# Reshaping a nanobody against 5-formyltetrahydrofolate cyclo-ligase

An aspartate on a helix places a negative charge among the hydrophobic side chains at this site on bacterial 5-formyltetrahydrofolate cyclo-ligase. The binder facing it is a 125-residue nanobody.

Target sequence: MDEVREKKQEIRSEISSFFKSLDSDVLAANTHIIENRLFEFANFLESKIVMLYVNAENEVATDNIIKRAYEYSKIVVLPAFDAAKATMKLMKVDNPDKDLIAGSRGFLEPNPAKCKPVPVDCIDIAIVPGVAMDEKGGRVGSGDGYYDRIIPDLPMTTRKVGLVFEGQLIPQVPMESHDKHVDIIITEKRVIYKI

Starting nanobody: QVQLVESGGGSVQAGGSLRLSCAASGQSFSRYAMGWFRQAPGKEREGVAALKWYSGEKYYADSVKGRFTVSLDNAKNTVYLQMNSLKPEDTALYYCAAGAIILGDPLPPDNYAYWGQGTQVTVSA

The two are predicted to dock like this:
Amino acid sequence: MDEVREKKQEIRSEISSFFKSLDSDVLAANTHIIENRLFEFANFLESKIVMLYVNAENEVATDNIIKRAYEYSKIVVLPAFDAAKATMKLMKVDNPDKDLIAGSRGFLEPNPAKCKPVPVDCIDIAIVPGVAMDEKGGRVGSGDGYYDRIIPDLPMTTRKVGLVFEGQLIPQVPMESHDKHVDIIITEKRVIYKI
Amino acid sequence: QVQLVESGGGSVQAGGSLRLSCAASGQSFSRYAMGWFRQAPGKEREGVAALKWYSGEKYYADSVKGRFTVSLDNAKNTVYLQMNSLKPEDTALYYCAAGAIILGDPLPPDNYAYWGQGTQVTVSA
């Protein structure tokens, strides 16, 4: 347990260095390619109710993905963390310019005063972040456990698509019993299926 | 504490170039948009250029597109504004600003929480 957490922290440090080394034009180009691959991915195009994320440090940015999802008439669902109860809620966001507030640790989250909850079994597809992933669907998160709390509640039939740059793929993610897998990975170079 | 410190302003003749720098410190800005704004005497503050640190995406006001380039040096935590083909109309006090993850247009000043003190750019005919 402690050894796995220490190895994950080493991975987070290595990925932070990877991001610091990226030229901003390369970062923008690769982010755009991932965006286009997602909107060309048939399962995502056909999905109506989509779970997305607002990126944290060292994650693929989703601000343009969120905006394009509305242009494609998708129902956008974002997670909100209830720090008092240590639980996650999925919330429908109709107006991202007005319906988000700073959550704990400064992440933008749905404002519970403006957004309605959505049952997890309504989610057609989930787009999930990662600091690192492997080709078997292992995932290292930002270390706050944010998505580790919601991914297990999603239906087994709901596709879980990870977004990472190719440089965030590692040979093998250290695993704990609570860790969850993604089903599909999209990078700027390829889509990895059948995980 | 957060600090944004602009430098590189000065006087230049029309057609000249200047490069502004904004040194950012006090926290990580990897989830921020960084914006350059300007205010001429008697006018409202307006967005000139912005860069989303987290995606690398760049934005420019129509009046400067093709002449100005915003860029980032991650190692130095510094954002630059390269200003070429300067015109007298570019004369203003130029500000650097930072706003946490801006989902909308980053050129309006509305969502920027941190501001520098500004650096003067004067372009003579």
């Amino acid at each position: 347990m402690d050894e796995v957490r220490e190895k994950k922290q080493e991975i987070r440090s290595e990925i932070s260095s990877f991001f610091k080394s990226l030229d901003s034009d390369v970062l923008a180009a690769n982010t755009h390619i991932i965006e286009n691959r997602l909107f060309e991915f048939a399962n995502f195009l056909e999905s109506k109710i989509v779970m997305l994320y607002v990126n944290a440090e060292n994650e693929v940015a989703t601000d343009n993905i969120i905006k394009r999802a509305y242009e494609y008439s998708k129902i956008v669902v974002l997670p909100a963390f209830d720090a008092a109860k240590a639980t996650m809620k999925l919330m429908k966001v109709d107006n991202p310019d007005k319906d988000l507030i700073a959550g704990s640790r400064g992440f933008l989250e749905p404002n519970p005063a403006k957004c309605k909850p959505v049952p997890v079994d309504c989610i057609d597809i989930a787009i999930v972040p990662g600091v690192a992933m492997d080709e078997k669907g292992g995932r290292v998160g930002s270390g706050d456990g944010y998505y580790d709390r919601i991914i297990p509640d999603l239906p087994m039939t709901t596709r879980k698509v990870g977004l990472v740059f190719e440089g965030q793929l590692i040979p093998q993610v250290p695993m704990e019993s609570h860790d969850k897998h993604v089903d599909i990975i999209i990078t700027e170079k390829r889509v990895i299926y059948k995980i | 504490q957060v600090q944004l410190v602009e430098s590189g302003g000065g006087s230049v003749q029309a057609g000249g170039s200047l490069r502004l720098s904004c040194a950012a410190s006090g926290q990580s800005f990897s989830r921020y948009a960084m914006g350059w704004f300007r205010q001429a005497p008697g006018k409202e503050r307006e967005g000139v250029a912005a860069l989303k640190w987290y995606s690398g995406e760049k934005y420019y006001a129509d009046s400067v597109k093709g002449r100005f380039t915003v860029s980032l040096d991650n190692a130095k935590n510094t954002v630059y504004l390269q200003m070429n083909s300067l015109k007298p109309e570019d004369t203003a006090l130029y500000y650097c600003a930072a706003g946490a993850i801006i989902l909308g247009d980053p050129l309006p000043p509305d969502n920027y929480a941190y501001w520098g003190q500004g650096t003067q750019v004067t372009v003579s005919a």

All structures and outcomes here are computed, not measured. Numbering runs sequentially along each chain, without an antibody scheme.

The nanobody's binding loops all reach the target at the start. In CDR1, Ser28 and Ser30 hydrogen-bond to target Glu57. In CDR2, Lys52 and Lys58 form salt bridges with target Asp63 and Asp25, respectively. In CDR3, Leu103 rests against target Asp63 and Pro96. Each round makes replacements in the best design so far and is compared with it.

## Round 1: Phenylalanine 29 to glycine, tryptophan 53 to isoleucine

How does this pair affect the favourability of binding?

Prediction: It rises greatly, and both replacements are kept.

In CDR1, Phe29 has no steady target contact, whereas Gly29 makes a backbone hydrogen bond with target Gly106. Position 53 in CDR2 only grazes target Leu27, before and after. The pose shifts, bringing binder Tyr32 against target Val54 and Leu108, with a hydrogen bond to the Asn55 backbone. Removing bulk may allow this reseating, though neither replacement can be credited alone.

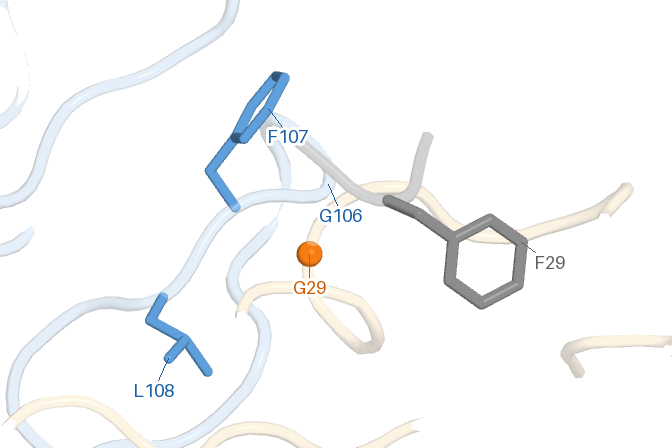
Phenylalanine 29 (gray) to glycine (orange) near target Gly106, Phe107 and Leu108 (blue), with the old binder laid onto the new pose. Here and below, any dashes link polar atoms that lie close in one sampled model; the text goes by what most predictions agree on, which may be fewer bonds.

## Round 2: Glutamate 57 to aspartate, leucine 103 to threonine

Is this variant expected to bind more strongly?

Prediction: Yes, it appears stronger, and both replacements carry forward.

In CDR2, Asp57 keeps the hydrogen bond to target Asn64 and adds one to His32, though it remains near the like-charged Asp63. Binder Thr103 gives up leucine's contact with target Tyr70 but adds a hydrogen bond to Asp97. Either shorter side chain may place a polar group more favourably.

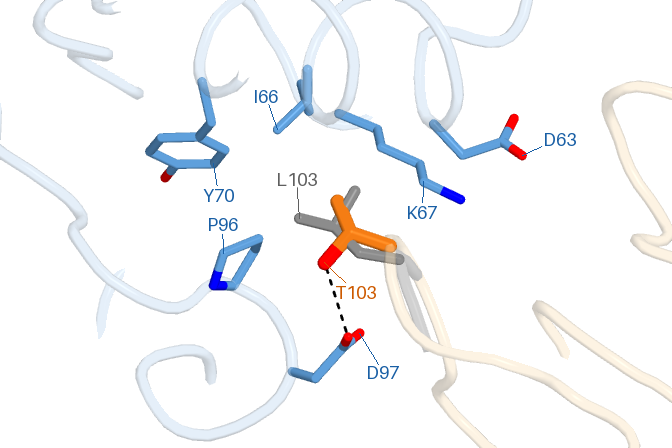
Leucine 103 to threonine near target Ile66, Lys67, Tyr70, Pro96 and Asp97.

## Round 3: Isoleucine 102 to leucine

What happens to binding with this CDR3 replacement?

Prediction: It improves, so Leu102 stays.

Ile102 touches target Asp63, Pro96 and Leu108, and its backbone bonds to Asp97. Leucine instead lies against target Val54 and Asp63. Elsewhere, binder Ser30 gains a backbone hydrogen bond with target Gly106 and contact with Phe107. Moving the side chain's branch outward probably improves the fit without adding bulk.

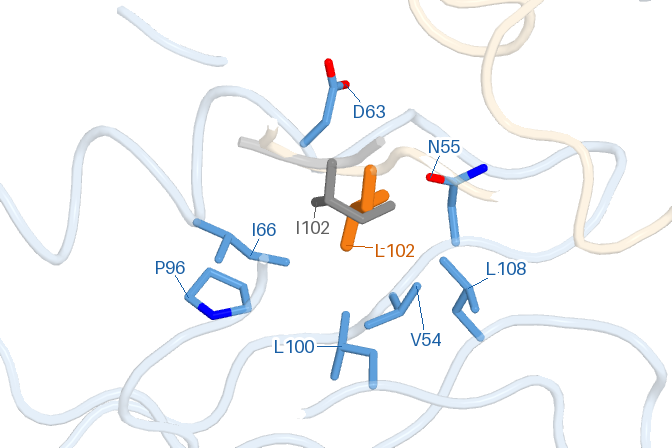
Isoleucine 102 to leucine among target Val54, Asp63, Pro96 and Leu108.

## Round 4: Threonine 103 to asparagine

Which word describes this variant's binding, stronger or weaker?

Prediction: Weaker, so threonine remains.

Asparagine still touches target Lys67 and Pro96 but loses Asp63 and Ile66, and bonds to Asp97 only through its own backbone. Threonine's compact pairing of methyl and hydroxyl seems better suited to this partly nonpolar, partly charged patch.

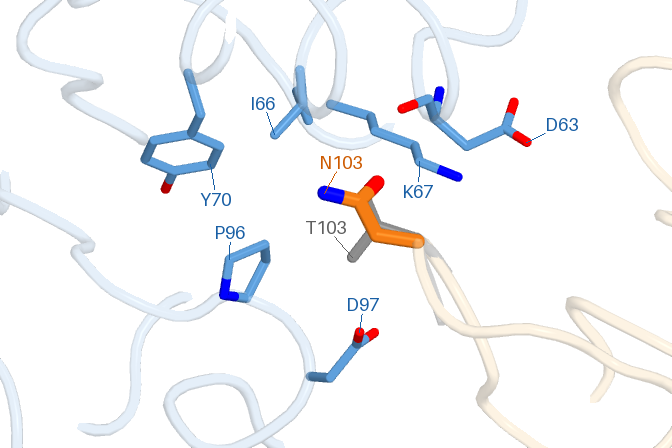
Threonine 103 to asparagine beside target Asp63, Ile66, Pro96 and Asp97.

## Round 5: Alanine 100 to aspartate

Does this replacement help, hurt or make no difference?

Prediction: It is about neutral, and alanine is retained.

Both CDR3 side chains lean on target Leu108. A charge beside leucine might seem costly, but aspartate preserves the contact while finding no new partner.

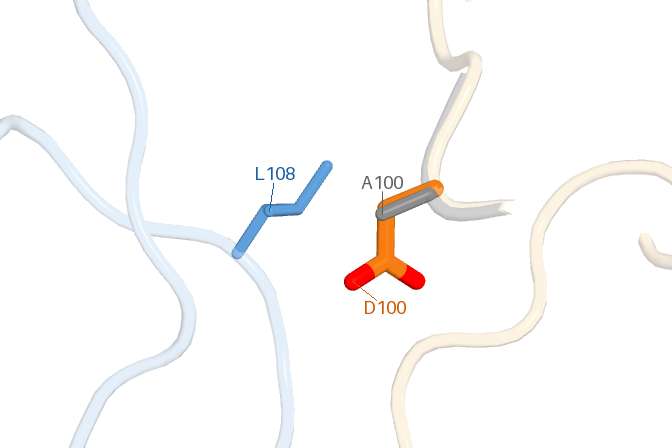
Alanine 100 to aspartate next to target Leu108.

## Round 6: Glycine 29 to alanine, glycine 104 to leucine

Does binding become more or less favourable?

Prediction: It is essentially unaffected, and neither replacement is kept.

Ala29 meets target Ala102, Phe107 and Leu108 and bonds to the Gly106 backbone, while binder Ser30 loses its hold on that strand. In CDR3, Leu104 keeps the backbone bond to target Asp97 and adds packing there. Gains and losses may cancel.

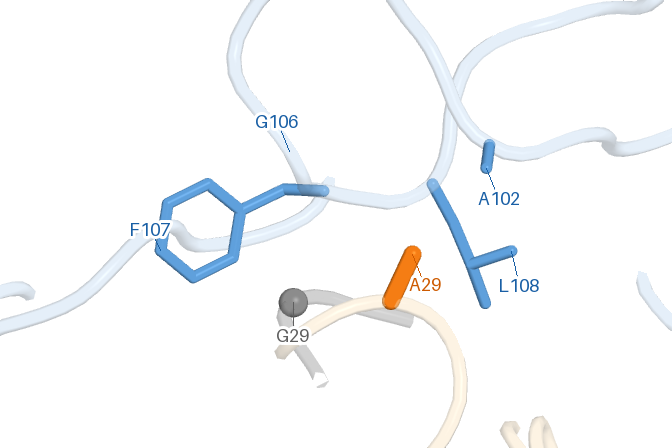
Glycine 29 to alanine near target Ala102, Gly106 and Phe107, with the old binder overlaid on the new pose.

## Round 7: Glycine 29 to tyrosine, leucine 102 to isoleucine

Should this variant bind more tightly?

Prediction: No, it appears weaker and is set aside.

Tyr29 reaches target Ala102, Gly106 and Leu108 as binder Ser30 loses its contacts. Ile102 trades target Val54 for Pro96 and a backbone bond to Asp97. Undoing round 3 plausibly contributes, but tyrosine's share cannot be separated.

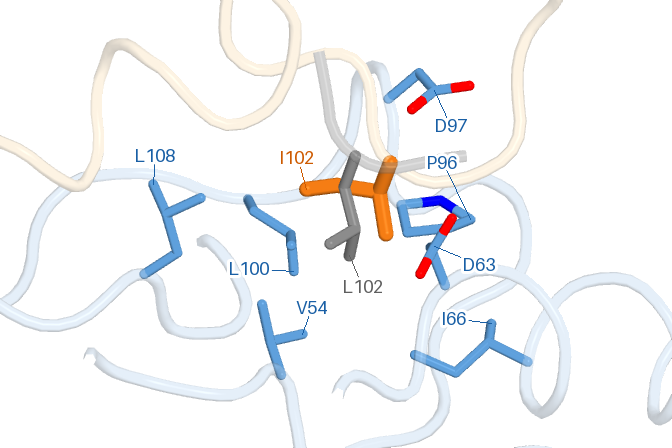
Leucine 102 to isoleucine among target Val54, Asp63, Pro96 and Asp97.

## Round 8: Tyrosine 54 to leucine

What does this CDR2 replacement do to binding?

Prediction: Binding gets much weaker, so tyrosine stays.

Both side chains rest on target Asn55. Binder Ser30 loses its contacts, but that also happens without a net penalty in round 6, so the contacts do not explain this large drop. Tyrosine's flat ring or hydroxyl may suit the polar target loop better.

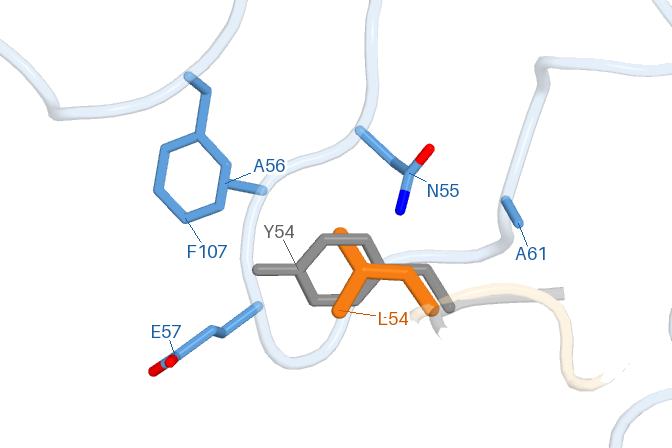
Tyrosine 54 to leucine beside target Asn55, Glu57 and Ala61.

## Round 9: Serine 30 to alanine, isoleucine 53 to valine

Is binding stronger or weaker with this pair?

Prediction: Neither; it is about equal, and the best design so far stands.

Ala30 keeps the backbone bond with target Gly106 but no longer touches Phe107 or Leu108. Val53, like isoleucine, merely brushes target Leu27. Neither serine's hydroxyl nor isoleucine's extra carbon seems essential.

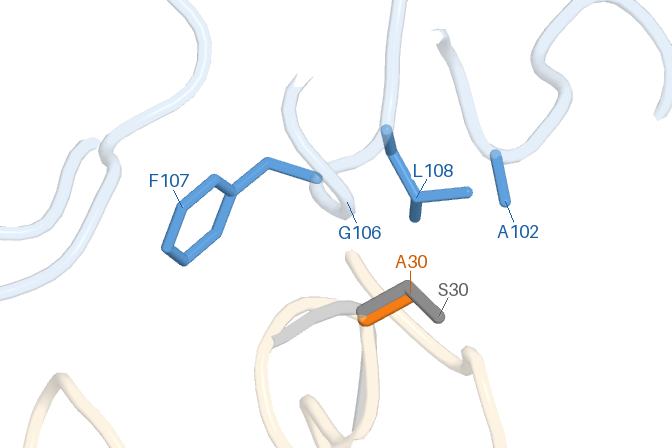
Serine 30 to alanine near target Gly106, Phe107 and Leu108.

## Round 10: Tyrosine 32 to leucine, alanine 100 to valine

How does this pair rate: helpful, harmful or neutral?

Prediction: Very harmful, and both are dropped.

In CDR1, Leu32 retains target Leu108 but loses Val54 and the hydrogen bond to the Asn55 backbone. Val100 touches target Leu108, as alanine does. Losing tyrosine's reach and hydroxyl is a likely cause, although valine may contribute.

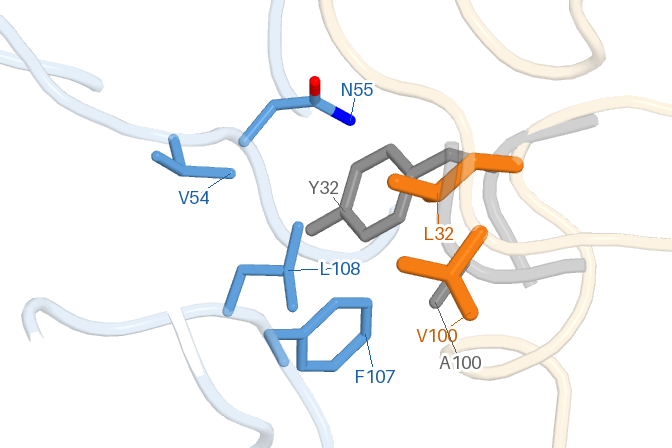
Tyrosine 32 to leucine and alanine 100 to valine beside target Val54, Asn55 and Leu108.

## Round 11: Tyrosine 32 to glutamate, isoleucine 53 to phenylalanine

How does the favourability of binding respond?

Prediction: It falls sharply, so neither carries forward.

Glu32 only skims target Val54, Phe107 and Leu108, and the Asn55 bond disappears. Phe53 still has little contact with target Leu27. A carboxylate cannot donate tyrosine's hydrogen bond and probably suits this hydrophobic patch poorly, though its effect is not isolated.

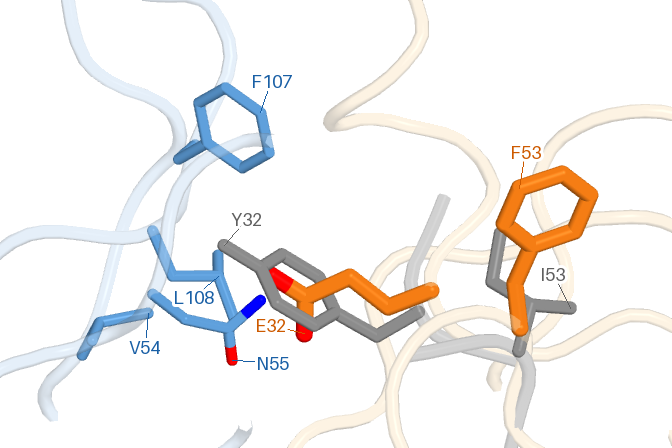
Tyrosine 32 to glutamate and isoleucine 53 to phenylalanine, with target Val54, Asn55 and Leu108.

## Round 12: Serine 30 to asparagine, threonine 103 to tyrosine

Is stronger binding expected here?

Prediction: No, it appears far weaker, and the pair is discarded.

Asn30 loses the backbone bond with target Gly106. Tyr103 contacts target Lys67, Pro96 and Asp97 but leaves Asp63 and Ile66, and neither it nor binder Gly104 now hydrogen-bonds to Asp97. The ring may be too large here, but either replacement could be responsible.

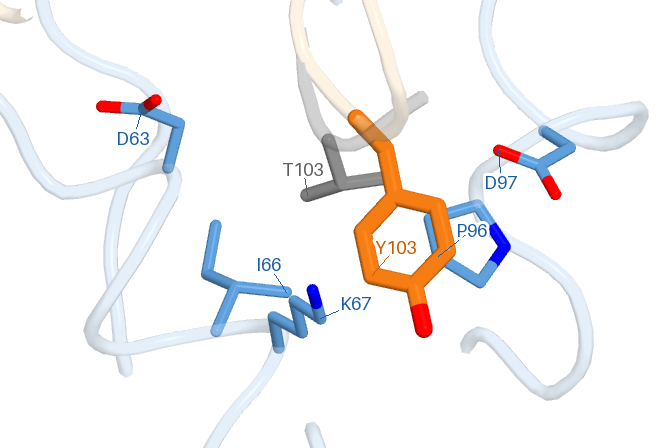
Threonine 103 to tyrosine near target Lys67, Pro96 and Asp97.

## Round 13: Lysine 52 to histidine, threonine 103 to aspartate

What happens to binding with these replacements?

Prediction: It weakens greatly, and neither is adopted.

The modelled pose is too uncertain to show new contacts. Histidine replaces the lysine that pairs with target Asp63, while aspartate puts negative charge where threonine meets target Asp63 and Asp97. A charge mismatch is plausible, but only an inference.

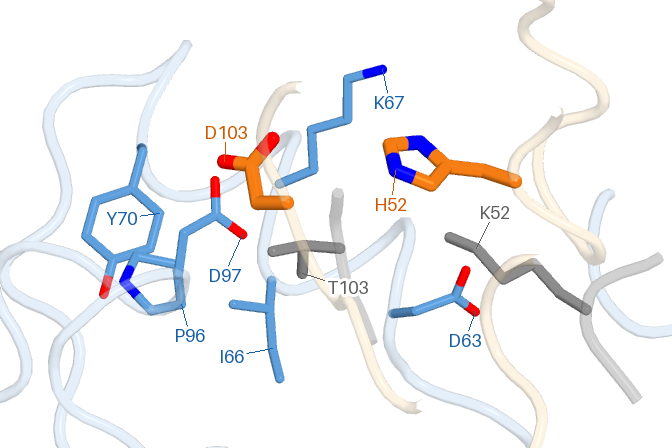
Threonine 103 to aspartate and lysine 52 to histidine, with target Asp63, Lys67 and Asp97.

## Round 14: Glycine 29 to alanine

On its own, does this replacement make binding stronger or weaker?

Prediction: Neither; binding is comparable, and glycine remains.

In the best design so far, Gly29 only grazes target Gly106 and Phe107. Alanine touches target Ala102 and Phe107 and takes over the Gly106 backbone bond from binder Ser30. As in round 6, neighbours appear to exchange roles for no net gain.

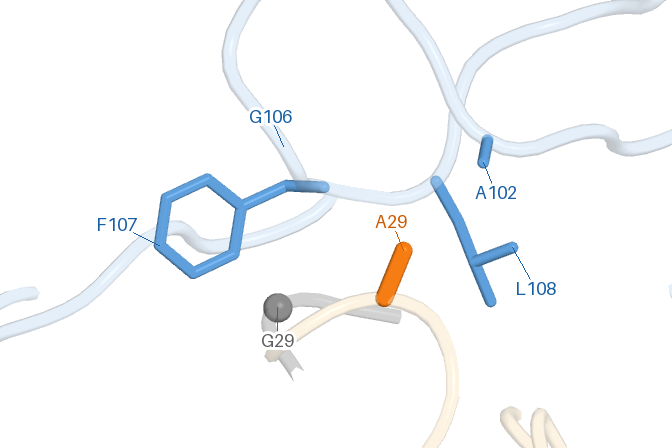
Glycine 29 to alanine beside target Ala102, Gly106 and Phe107, with the old binder superimposed on the new pose.

## Round 15: Tyrosine 54 to alanine, glycine 56 to serine

Do these CDR2 replacements help, hurt or leave binding alone?

Prediction: They hurt greatly and are not kept.

Ala54 contacts target Ala61 in place of Asn55, while Ser56 settles against target Ser24. Together with round 8, this suggests that losing tyrosine is costly, although serine is not tested separately.

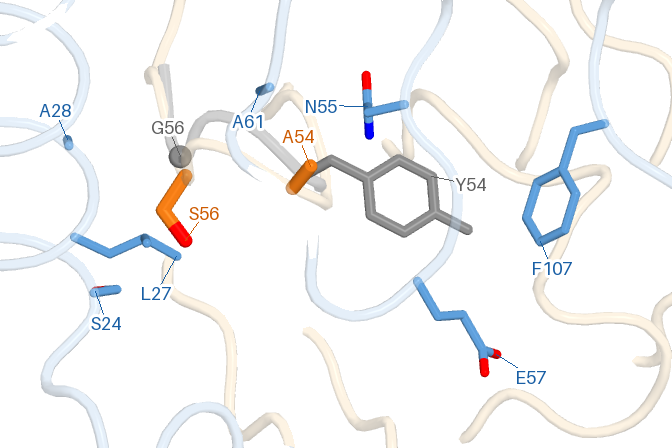
Tyrosine 54 to alanine and glycine 56 to serine near target Ser24, Asn55 and Ala61.

## Round 16: Tyrosine 54 to leucine, threonine 103 to serine

How is the favourability of binding affected?

Prediction: It drops steeply, leaving the best design so far unchanged.

Leu54 still touches target Asn55. Ser103 hydrogen-bonds to target Asp97 but, lacking threonine's methyl, no longer packs against Asp63, Ile66, Lys67 or Pro96. Leu54 alone causes a large predicted loss in round 8, so serine's own cost is unclear.

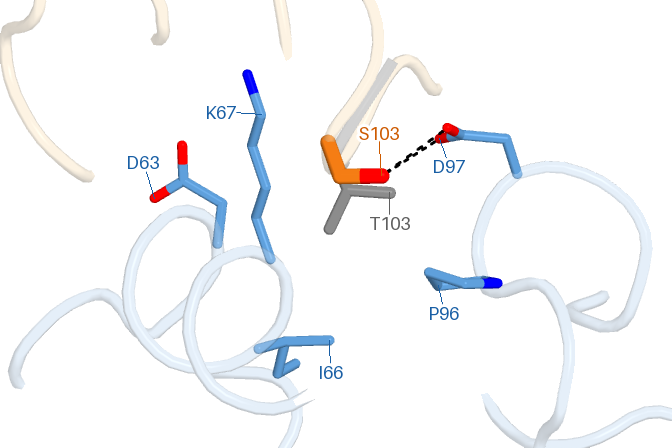
Threonine 103 to serine beside target Ile66, Pro96 and Asp97.

## What this target wants from a binder

The best design overall comes from round 3, with a confidently modelled interface and far better predicted binding than the start. It carries Gly29, Ile53, Asp57, Leu102 and Thr103.

Final nanobody: QVQLVESGGGSVQAGGSLRLSCAASGQSGSRYAMGWFRQAPGKEREGVAALKIYSGDKYYADSVKGRFTVSLDNAKNTVYLQMNSLKPEDTALYYCAAGAILTGDPLPPDNYAYWGQGTQVTVSA

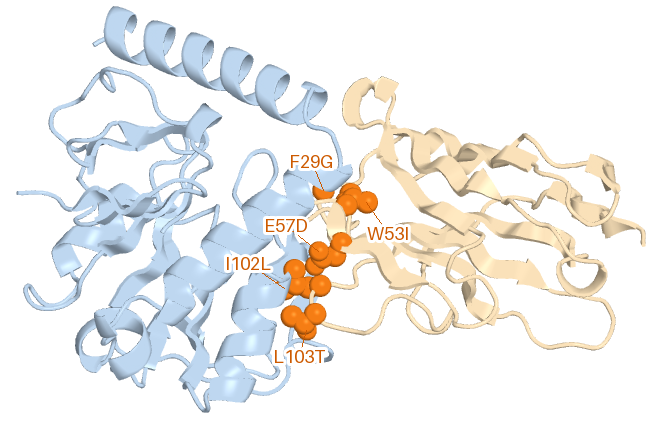
The whole final complex, with the target pale blue, the binder pale orange and side chains that differ from the start as orange spheres.

The predictions favour tyrosines at binder positions 32 and 54. The first spans target Val54 and Leu108 while bonding to the Asn55 backbone, and the second rests on Asn55. In CDR3, they favour leucine at 102, against target Val54 and Asp63, and compact threonine at 103, which combines packing with a hydrogen bond to target Asp97.

Binder Lys52 and Lys58 pair with target aspartates, and binder Asp57 bonds to target His32 and Asn64, though none is tested alone. A backbone bond to target Gly106 can apparently come from binder position 29 or 30. These two positions, along with 53, 100 and 104, tolerate some variation without predicted gain.

The predictions argue against replacing either tyrosine, or putting asparagine at 103. Paired replacements also caution, less directly, against a bulky or acidic side chain at 103 and against giving up the positive charge facing target Asp63.